The binder, a 64-residue miniprotein, laid two helices across a patch of strands and loops on peptidase S14 from Methylobacterium. This surface mixed aromatic and aliphatic side chains with serine, threonine and exposed backbone groups.

Target: MEPQHDIDRLLHPHVRLYGPVDEAMLGDFLKRLDEVMDEDGPLVVELMTSGGDADIGRRIAQQVRLCREHLHKEMHFVGMTTVYSAGITIMAAFPRCCRYLARDTALLIHGRRTSGDTSVDGPLPAALQVARSKVAELEKGLQLEMQGFAELVKDTDVSEDEIRERAETNWYLTADEALERRLVASLL

Starting binder: GRERERALQAAPDEHFRRHQEVDRRMAEVRAAGGDDAPELIDALIARDYQINDEFWAEYNRIKA

Predicted structure:
């Protein structure tokens, strides 16, 4: 049960990130953080996104963790409308107790997908190196995905096994379902 | 499976595609950087809210 003052702070976020998770969003996030880092009290980050670049999402998430862990800045997450794909990676960087969703927000959790040409052509030594490179890329992607899933489900009613299985396809959740599974602390 | 269950699975996929389109357009507007970019971004944000309202109306209708 939150005091009324906490609700007012969540409705006036310091940082608003709307649109695709891309280099522009990262740049805006870093610039805005520099502008508000010295403000007293928790920093509120609001996100509305259909997703985007997984590596950029991880970079934003890393910045959140650095601010929380090394600068000891309390940070709260507010999801609005959609928090999809790479947006889930960003949300996961906030502790469960600091995640909030507007009631009409939809979540999409899904695993990273491969794209591009998988053919391997050329002399056998060169072709073998290409194949090894592709395997290494897939293994790294899976490792990073599993790290993100572990952060997302920490202290929730969703196990790492369940999220791994569900994320093999698109796992959509309503805000009410996310609250029921303890993925977030409260709805707005 | 039931026709209703297929529709409930398909509606979120369509919702996702519609929001991806808006996000792609936001990226284009930001990259172009014209004098009207703030107004175009505001319109796209309003479109996101409209898409969301339409999704919930349809999803709740199917589920009822």
């Amino acid at each position: 049960m939150e005091p009324q003052h906490d609700i007012d702070r969540l409705l006036h976020p310091h940082v608003r990130l709307y649109g695709p998770v891309d280099e522009a969003m990262l740049g805006d996030f870093l610039k805005r953080l520099d502008e508000v880092m010295d403000e007293d009290g928790p920093l509120v980050v609001e996100l509305m996104t259909s997703g985007g670049d997984a590596d950029i999402g991880r970079r934003i998430a890393q910045q959140v963790r650095l601010c929380r862990e090394h600068l000891h800045k309390e940070m709260h997450f507010v999801g609005m409308t959609t928090v999809y794909s790479a947006g889930i990676t960003i949300m996961a960087a906030f502790p469960r107790c600091c995640r909030y969703l507007a009631r009409d927000t939809a979540l999409l959790i899904h695993g990273r997908r491969t794209s591009g040409d998988t053919s391997v052509d050329g002399p056998l030594p060169a072709a073998l190196q290409v194949a090894r490179s592709k395997v290494a890329e897939l293994e790294k992607g899976l490792q990073l995905e599993m790290q993100g899933f572990a952060e997302l489900v920490k202290d929730t009613d969703v196990s790492e096994d369940e999220i791994r299985e569900r994320a093999e396809t698109n796992w959509y959740l309503t805000a009410d379902e996310a609250l029921e599974r303890r993925l977030v602390a409260s709805l707005l | 499976g039931r026709e209703r269950e297929r529709a409930l699975q398909a509606a979120p996929d369509e919702h996702f595609r519609r929001h991806q389109e808006v996000d792609r357009r936001m990226a284009e507007v930001r990259a172009a950087g014209g004098d009207d970019a703030p107004e175009l971004i505001d319109a796209l944000i309003a479109r996101d809210y409209q898409i969301n309202d339409e999704f919930w109306a349809e999803y709740n209708r199917i589920k009822a």

All structures and effects on binding were computed, not measured. Each trial was built on, and compared with, the best design so far, called the reference.

## Trial 1: position 48

Binder aspartate 48, on the second helix against target Met48, was changed to leucine. Predicted binding improved, and this variant became the reference. Leucine kept the contact, probably suiting the nonpolar methionine better than a carboxylate had.

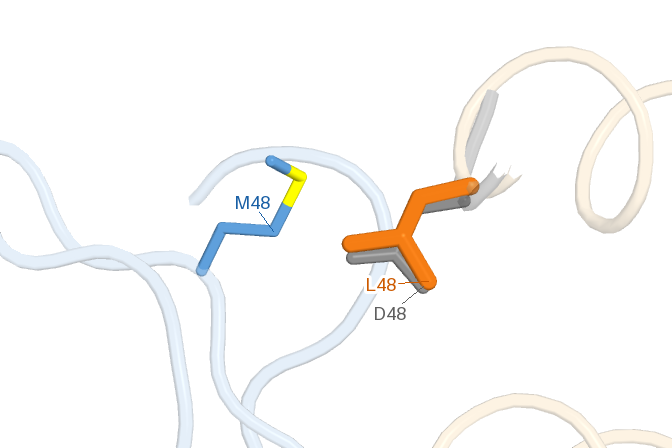
Aspartate 48 to leucine beside target Met48, with the old side chain gray, the new one orange and target residues blue. In every panel, a dashed line is a polar contact in that particular model; the discussion ignores those that don't recur across predictions.

## Trial 2: positions 9, 26, 48

The substitutions were glutamine 9 to histidine, methionine 26 to arginine and leucine 48 to alanine. On the first helix, Gln9 had grazed target Asn170 and Tyr172, and Met26 target Tyr18 and Gly19; Leu48 had met target Met48. Predicted affinity sank far below the reference. No reliable pose emerged, and no single substitution could be blamed.

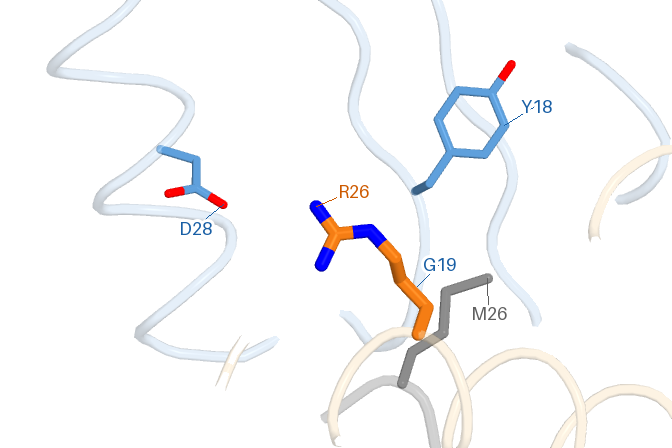
Methionine 26 to arginine near target Tyr18, Gly19 and Asp28.

## Trial 3: positions 13, 23, 48

Aspartate 13 became phenylalanine, aspartate 23 leucine, and leucine 48 isoleucine. Asp13 had hydrogen-bonded to target Asn170 and Tyr172, Asp23 to the side chain and backbone of target Ser50, and Leu48 had touched target Met48. Modelled engagement was greatly reduced and the pose uncertain. Neither nonpolar replacement could make the aspartates' hydrogen bonds, a plausible cause.

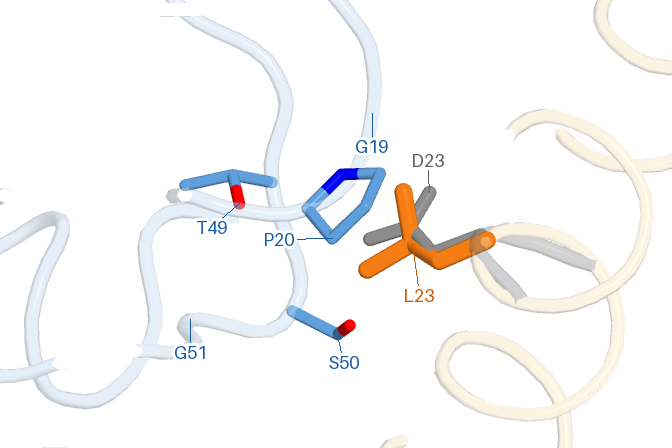
Aspartate 23 to leucine, overlaid on the reference pose near target Gly19, Pro20 and Ser50.

## Trial 4: positions 9, 16, 23

Glutamine 9, at the margin near target Tyr172, became methionine. So did phenylalanine 16, which had rested against target Ser50, Tyr84 and Leu108, while aspartate 23, bonded to target Ser50, became phenylalanine. The predicted interface became much weaker, with no dependable placement. Lost aromatic packing and lost hydrogen bonds could both have contributed.

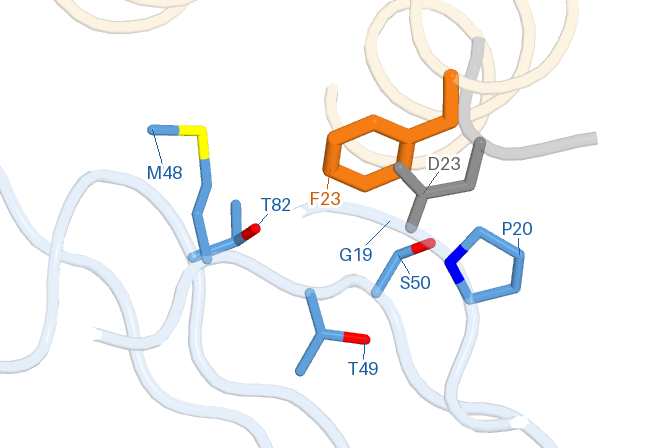
Aspartate 23 to phenylalanine near target Gly19, Pro20 and Ser50.

## Trial 5: positions 9, 20, 55

This trial combined glutamine 9 to tyrosine, glutamine 20 to asparagine and phenylalanine 55 to glutamine. Gln9 had skimmed target Asn170 and Tyr172, Gln20 had leaned on target Ser50, and Phe55 had brushed target Ala106. The binder was predicted to hold far less firmly, and its position was unresolved. Such modest contacts did not explain the loss.

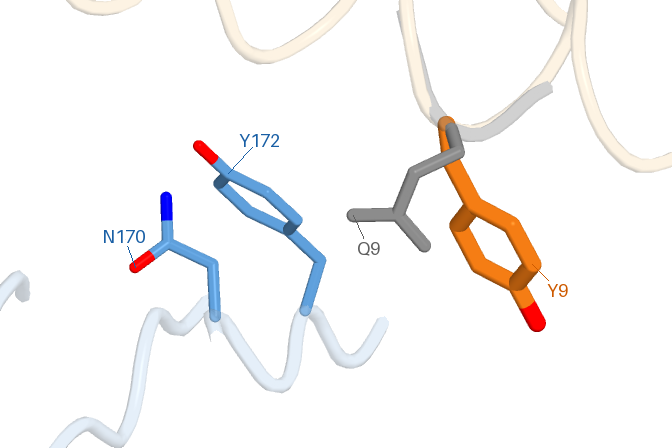
Glutamine 9 to tyrosine, overlaid on the reference pose near target Asn170 and Tyr172.

## Trial 6: position 9

Glutamine 9, just reaching target Asn170 and Tyr172, was changed to alanine. The model had the binder binding far less tightly. Ala9 made no lasting contact, and binder Phe16 and Gln20 left target Ser50. Position 9 apparently mattered more than its faint contacts suggested.

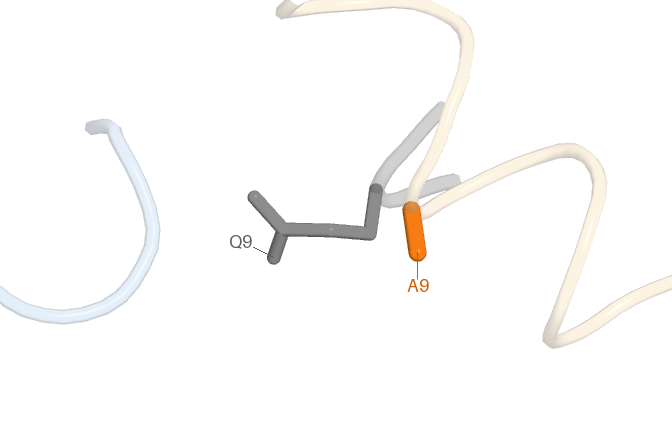
Glutamine 9 to alanine, with the old binder overlaid on the new pose and no target residue close enough to draw.

## Trial 7: position 6

Arginine 6, which had no steady target contact, became glutamate. Predicted binding was essentially unchanged, and the reference stayed. Glutamate also made no stable contact, probably why the charge reversal mattered little.

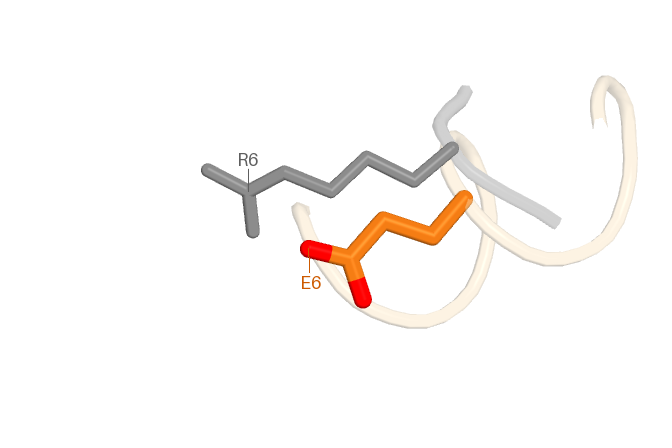
Arginine 6 to glutamate, with no target residue close enough to draw.

## Trial 8: positions 13, 16, 49

Aspartate 13 became glutamate, phenylalanine 16 tryptophan, and tyrosine 49 serine. Asp13 had bonded to target Asn170 and Tyr172, Phe16 had lain against target Ser50, Tyr84 and Leu108, and Tyr49 against target Met48 and Thr81. Expected affinity fell far below the reference, without a trustworthy pose. Crowding at 13 or 16, or a gap at 49, might have been responsible.

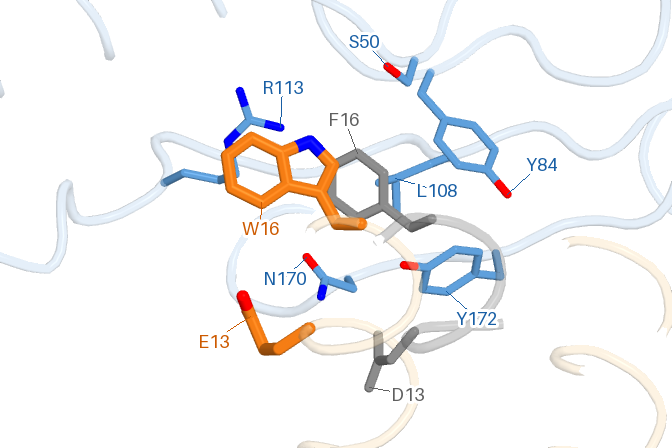
Phenylalanine 16 to tryptophan and aspartate 13 to glutamate near target Tyr84, Leu108, Asn170 and Tyr172.

## Trial 9: position 23

Aspartate 23, which had covered target Gly19 and Pro20 and bonded to target Ser50, became glycine. Computed engagement dropped steeply, and no clear pose remained. This single substitution suggested that the carboxylate anchored the binder to the Ser50 loop, although glycine may also have loosened the helix.

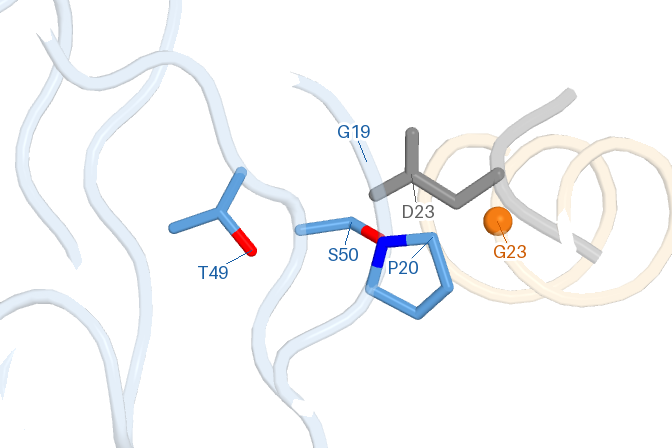
Aspartate 23 to glycine near target Gly19, Pro20, Thr49 and Ser50.

## Trial 10: positions 16, 23, 48

The substitutions were phenylalanine 16 to leucine, aspartate 23 to asparagine and leucine 48 to alanine, at contacts with target Tyr84 and Leu108, Ser50, and Met48 respectively. The modelled interface weakened greatly and could not be placed reliably. Asparagine trades an acceptor oxygen for a donor group, perhaps mismatching Ser50, but the smaller nonpolar side chains were also suspects.

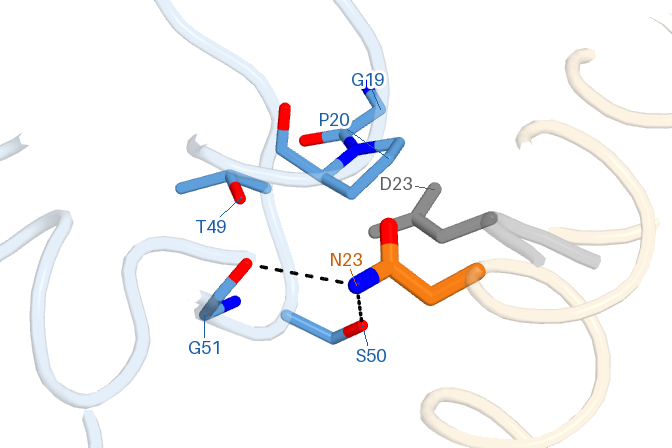
Aspartate 23 to asparagine near target Gly19, Pro20 and Ser50.

## Trial 11: position 20

Glutamine 20, resting on target Ser50, became lysine. The binder was predicted to hold about as firmly, and the reference stayed. Lysine preserved the contact, suggesting that either long side chain could serve, although binder His15 lost its hydrogen bond to target Tyr84.

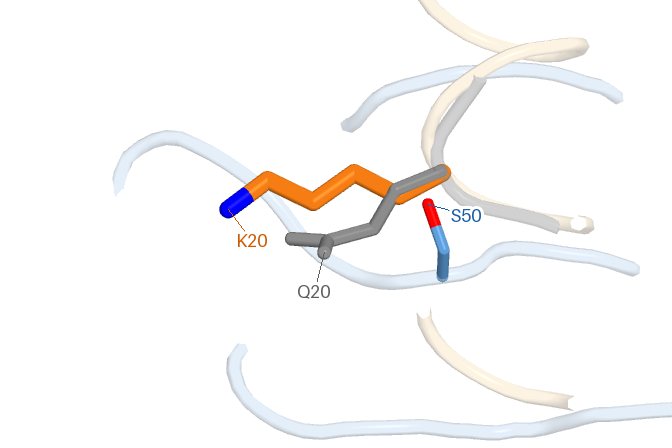
Glutamine 20 to lysine beside target Ser50.

## Trial 12: positions 20, 48, 52

Glutamine 20 became tyrosine, leucine 48 phenylalanine, and asparagine 52 serine. Gln20 had touched target Ser50 and Leu48 target Met48; Asn52 had met target Thr81 and bonded to the side chain and backbone of target Asp104. Predicted binding was far looser and the pose indeterminate. Serine may have been too short for Asp104, though the new rings could also have interfered.

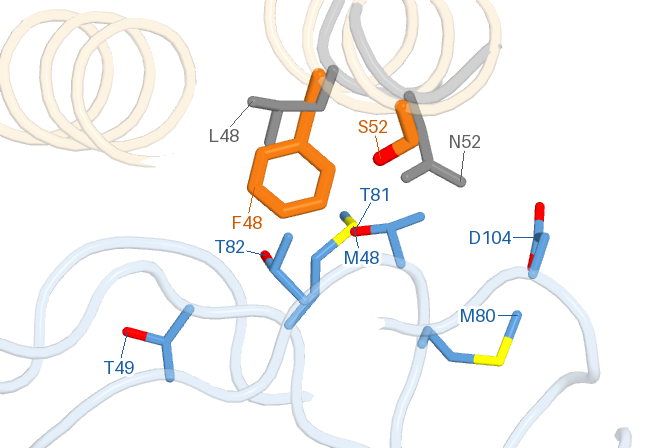
Asparagine 52 to serine and leucine 48 to phenylalanine, overlaid on the reference pose near target Met48, Thr81 and Asp104.

## Trial 13: position 49

Tyrosine 49, lying against target Met48 and Thr81, was changed to serine alone. Predicted binding regressed sharply, leaving no credible pose. The ring probably supplied packing that serine could not, and its loss could have accounted for trial 8.

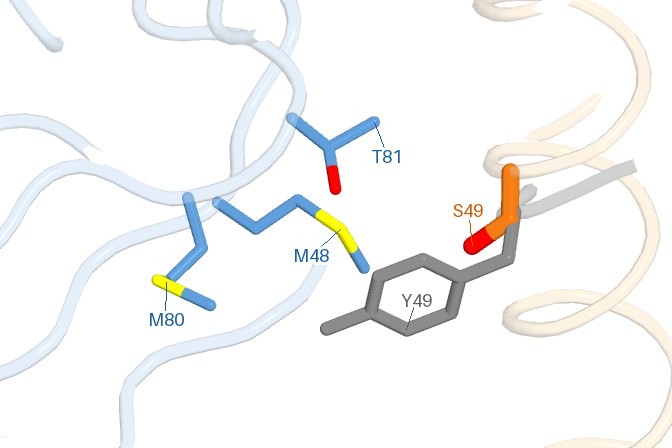
Tyrosine 49 to serine near target Met48, Met80 and Thr81.

## Trial 14: position 48

Leucine 48, in contact with target Met48, became alanine. Modelled affinity fell below the reference. The binder shifted, Ala48 met target Thr81 instead, and binder Asp13 lost its bonds to target Asn170 and Tyr172. A methyl group was probably too small to keep the helix seated on the methionine.

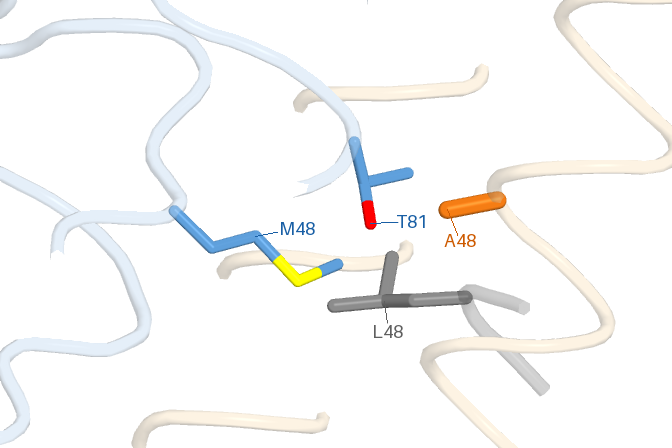
Leucine 48 to alanine near target Met48 and Thr81.

## Trial 15: position 19

Histidine 19, which had touched target Thr49 and Ser50 and hydrogen-bonded to target Thr82, became asparagine. Predicted engagement improved, making this the new reference. Asn19 only grazed Ser50 and Thr82, but binder Phe16 gained contact with target His110, and binder Trp56 with target Ala106. The smaller side chain may have let the helices settle better.

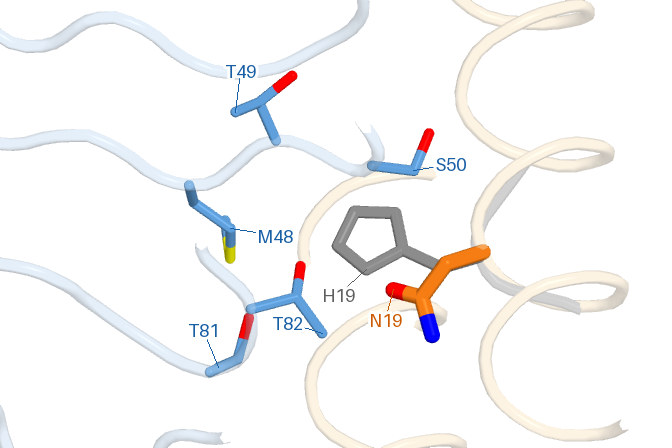
Histidine 19 to asparagine near target Thr49, Ser50 and Thr82.

## Trial 16: positions 48, 52, 56

Leucine 48 became tyrosine, asparagine 52 histidine, and tryptophan 56 tyrosine. Leu48 had touched target Met48, Asn52 and Trp56 had both bonded to target Asp104, and Trp56 had also covered target Ala106 and Thr174. The computed interface became far weaker. Tyr48 reached target Gly19 as well as Met48, and His52 kept the Asp104 bonds, but Tyr56 merely touched Asp104. Binder Asp23 also lost its bond to the target Ser50 backbone. Losing the broad indole was one plausible cause.

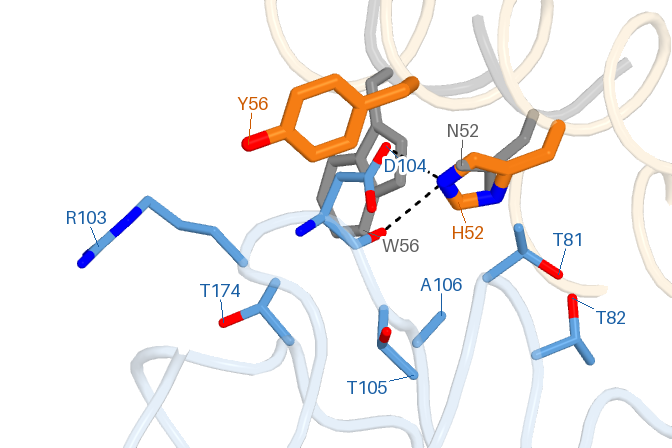
Asparagine 52 to histidine and tryptophan 56 to tyrosine near target Asp104, Ala106 and Thr174.

## Trial 17: positions 12, 15, 48

Proline 12 became phenylalanine, histidine 15 lysine, and leucine 48 tyrosine. Pro12 had rested on target Tyr172, His15 had skimmed target Thr82 and Tyr84, and Leu48 had met target Met48. The binder was predicted to hold more firmly, and all three substitutions entered the reference.

Phe12 lay against Tyr172, and Lys15 bonded to Thr82 and the backbone of target Thr81. Tyr48 packed against Met48 and Thr82 while bonding to the target Ser50 backbone. Aromatic packing and added hydrogen bonds probably helped, but credit could not be divided. Tyr48 alone was unlikely to explain trial 16.

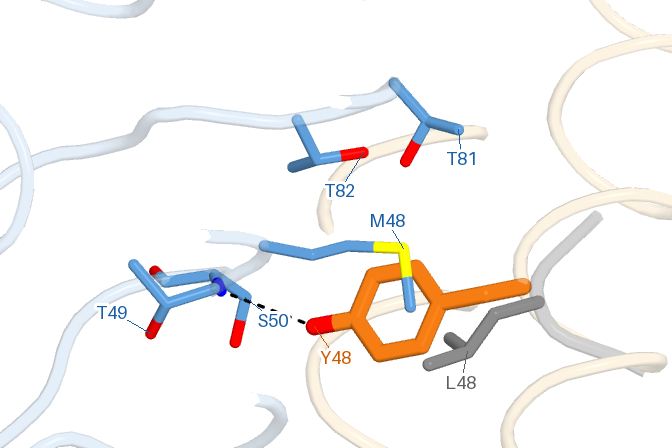
Leucine 48 to tyrosine near target Met48, Ser50 and Thr82.

## Trial 18: position 30

Arginine 30, hydrogen-bonded to the backbone of target Tyr18, became alanine. The model had the binder binding about as tightly, and the reference stayed. Alanine made no persistent contact, so the bond probably contributed little.

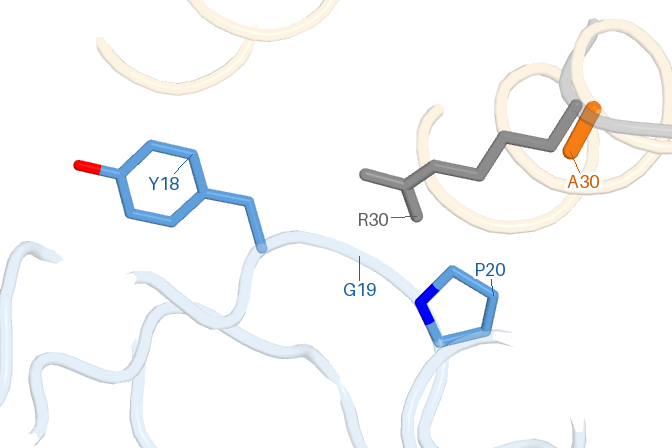
Arginine 30 to alanine near target Tyr18, Gly19 and Pro20.

## The final design

The best design came from trial 17 and was predicted to bind far better than the start, with a confidently modelled interface. It carried proline 12 to phenylalanine, histidine 15 to lysine, histidine 19 to asparagine and aspartate 48 to tyrosine.

Final binder: GRERERALQAAFDEKFRRNQEVDRRMAEVRAAGGDDAPELIDALIARYYQINDEFWAEYNRIKA

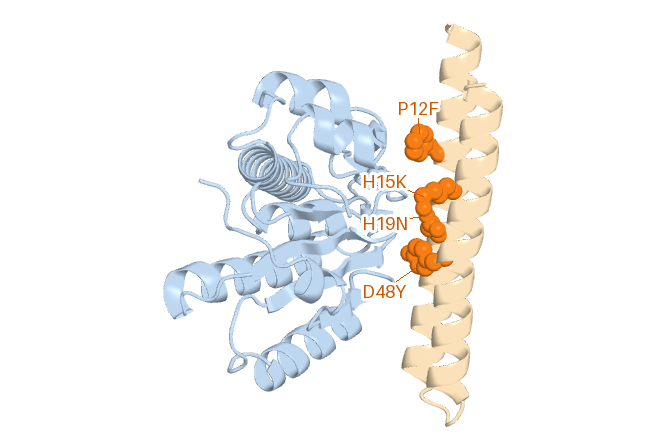
The final complex, with the target pale blue, the binder pale orange and side chains differing from the start as orange spheres.

## What the target wanted

The predictions favored aspartate at binder position 23 for target Ser50, and bulky, uncharged side chains at 48 and 49 over target Met48. Single substitutions also supported glutamine over alanine at 9 and asparagine over histidine at 19.

Evidence for other binder positions came only from combined substitutions. It favored aromatic Phe12 and acidic Asp13 at target Tyr172, Lys15 as a donor to target Thr81 and Thr82, Phe16 against target Tyr84 and Leu108, and Asn52 and Trp56 bonding to target Asp104.

Positions 6, 20 and 30 each tolerated a substitution. The predictions argued against stripping side chains from 9, 23, 48 or 49, and against placing a carboxylate on the target's methionine.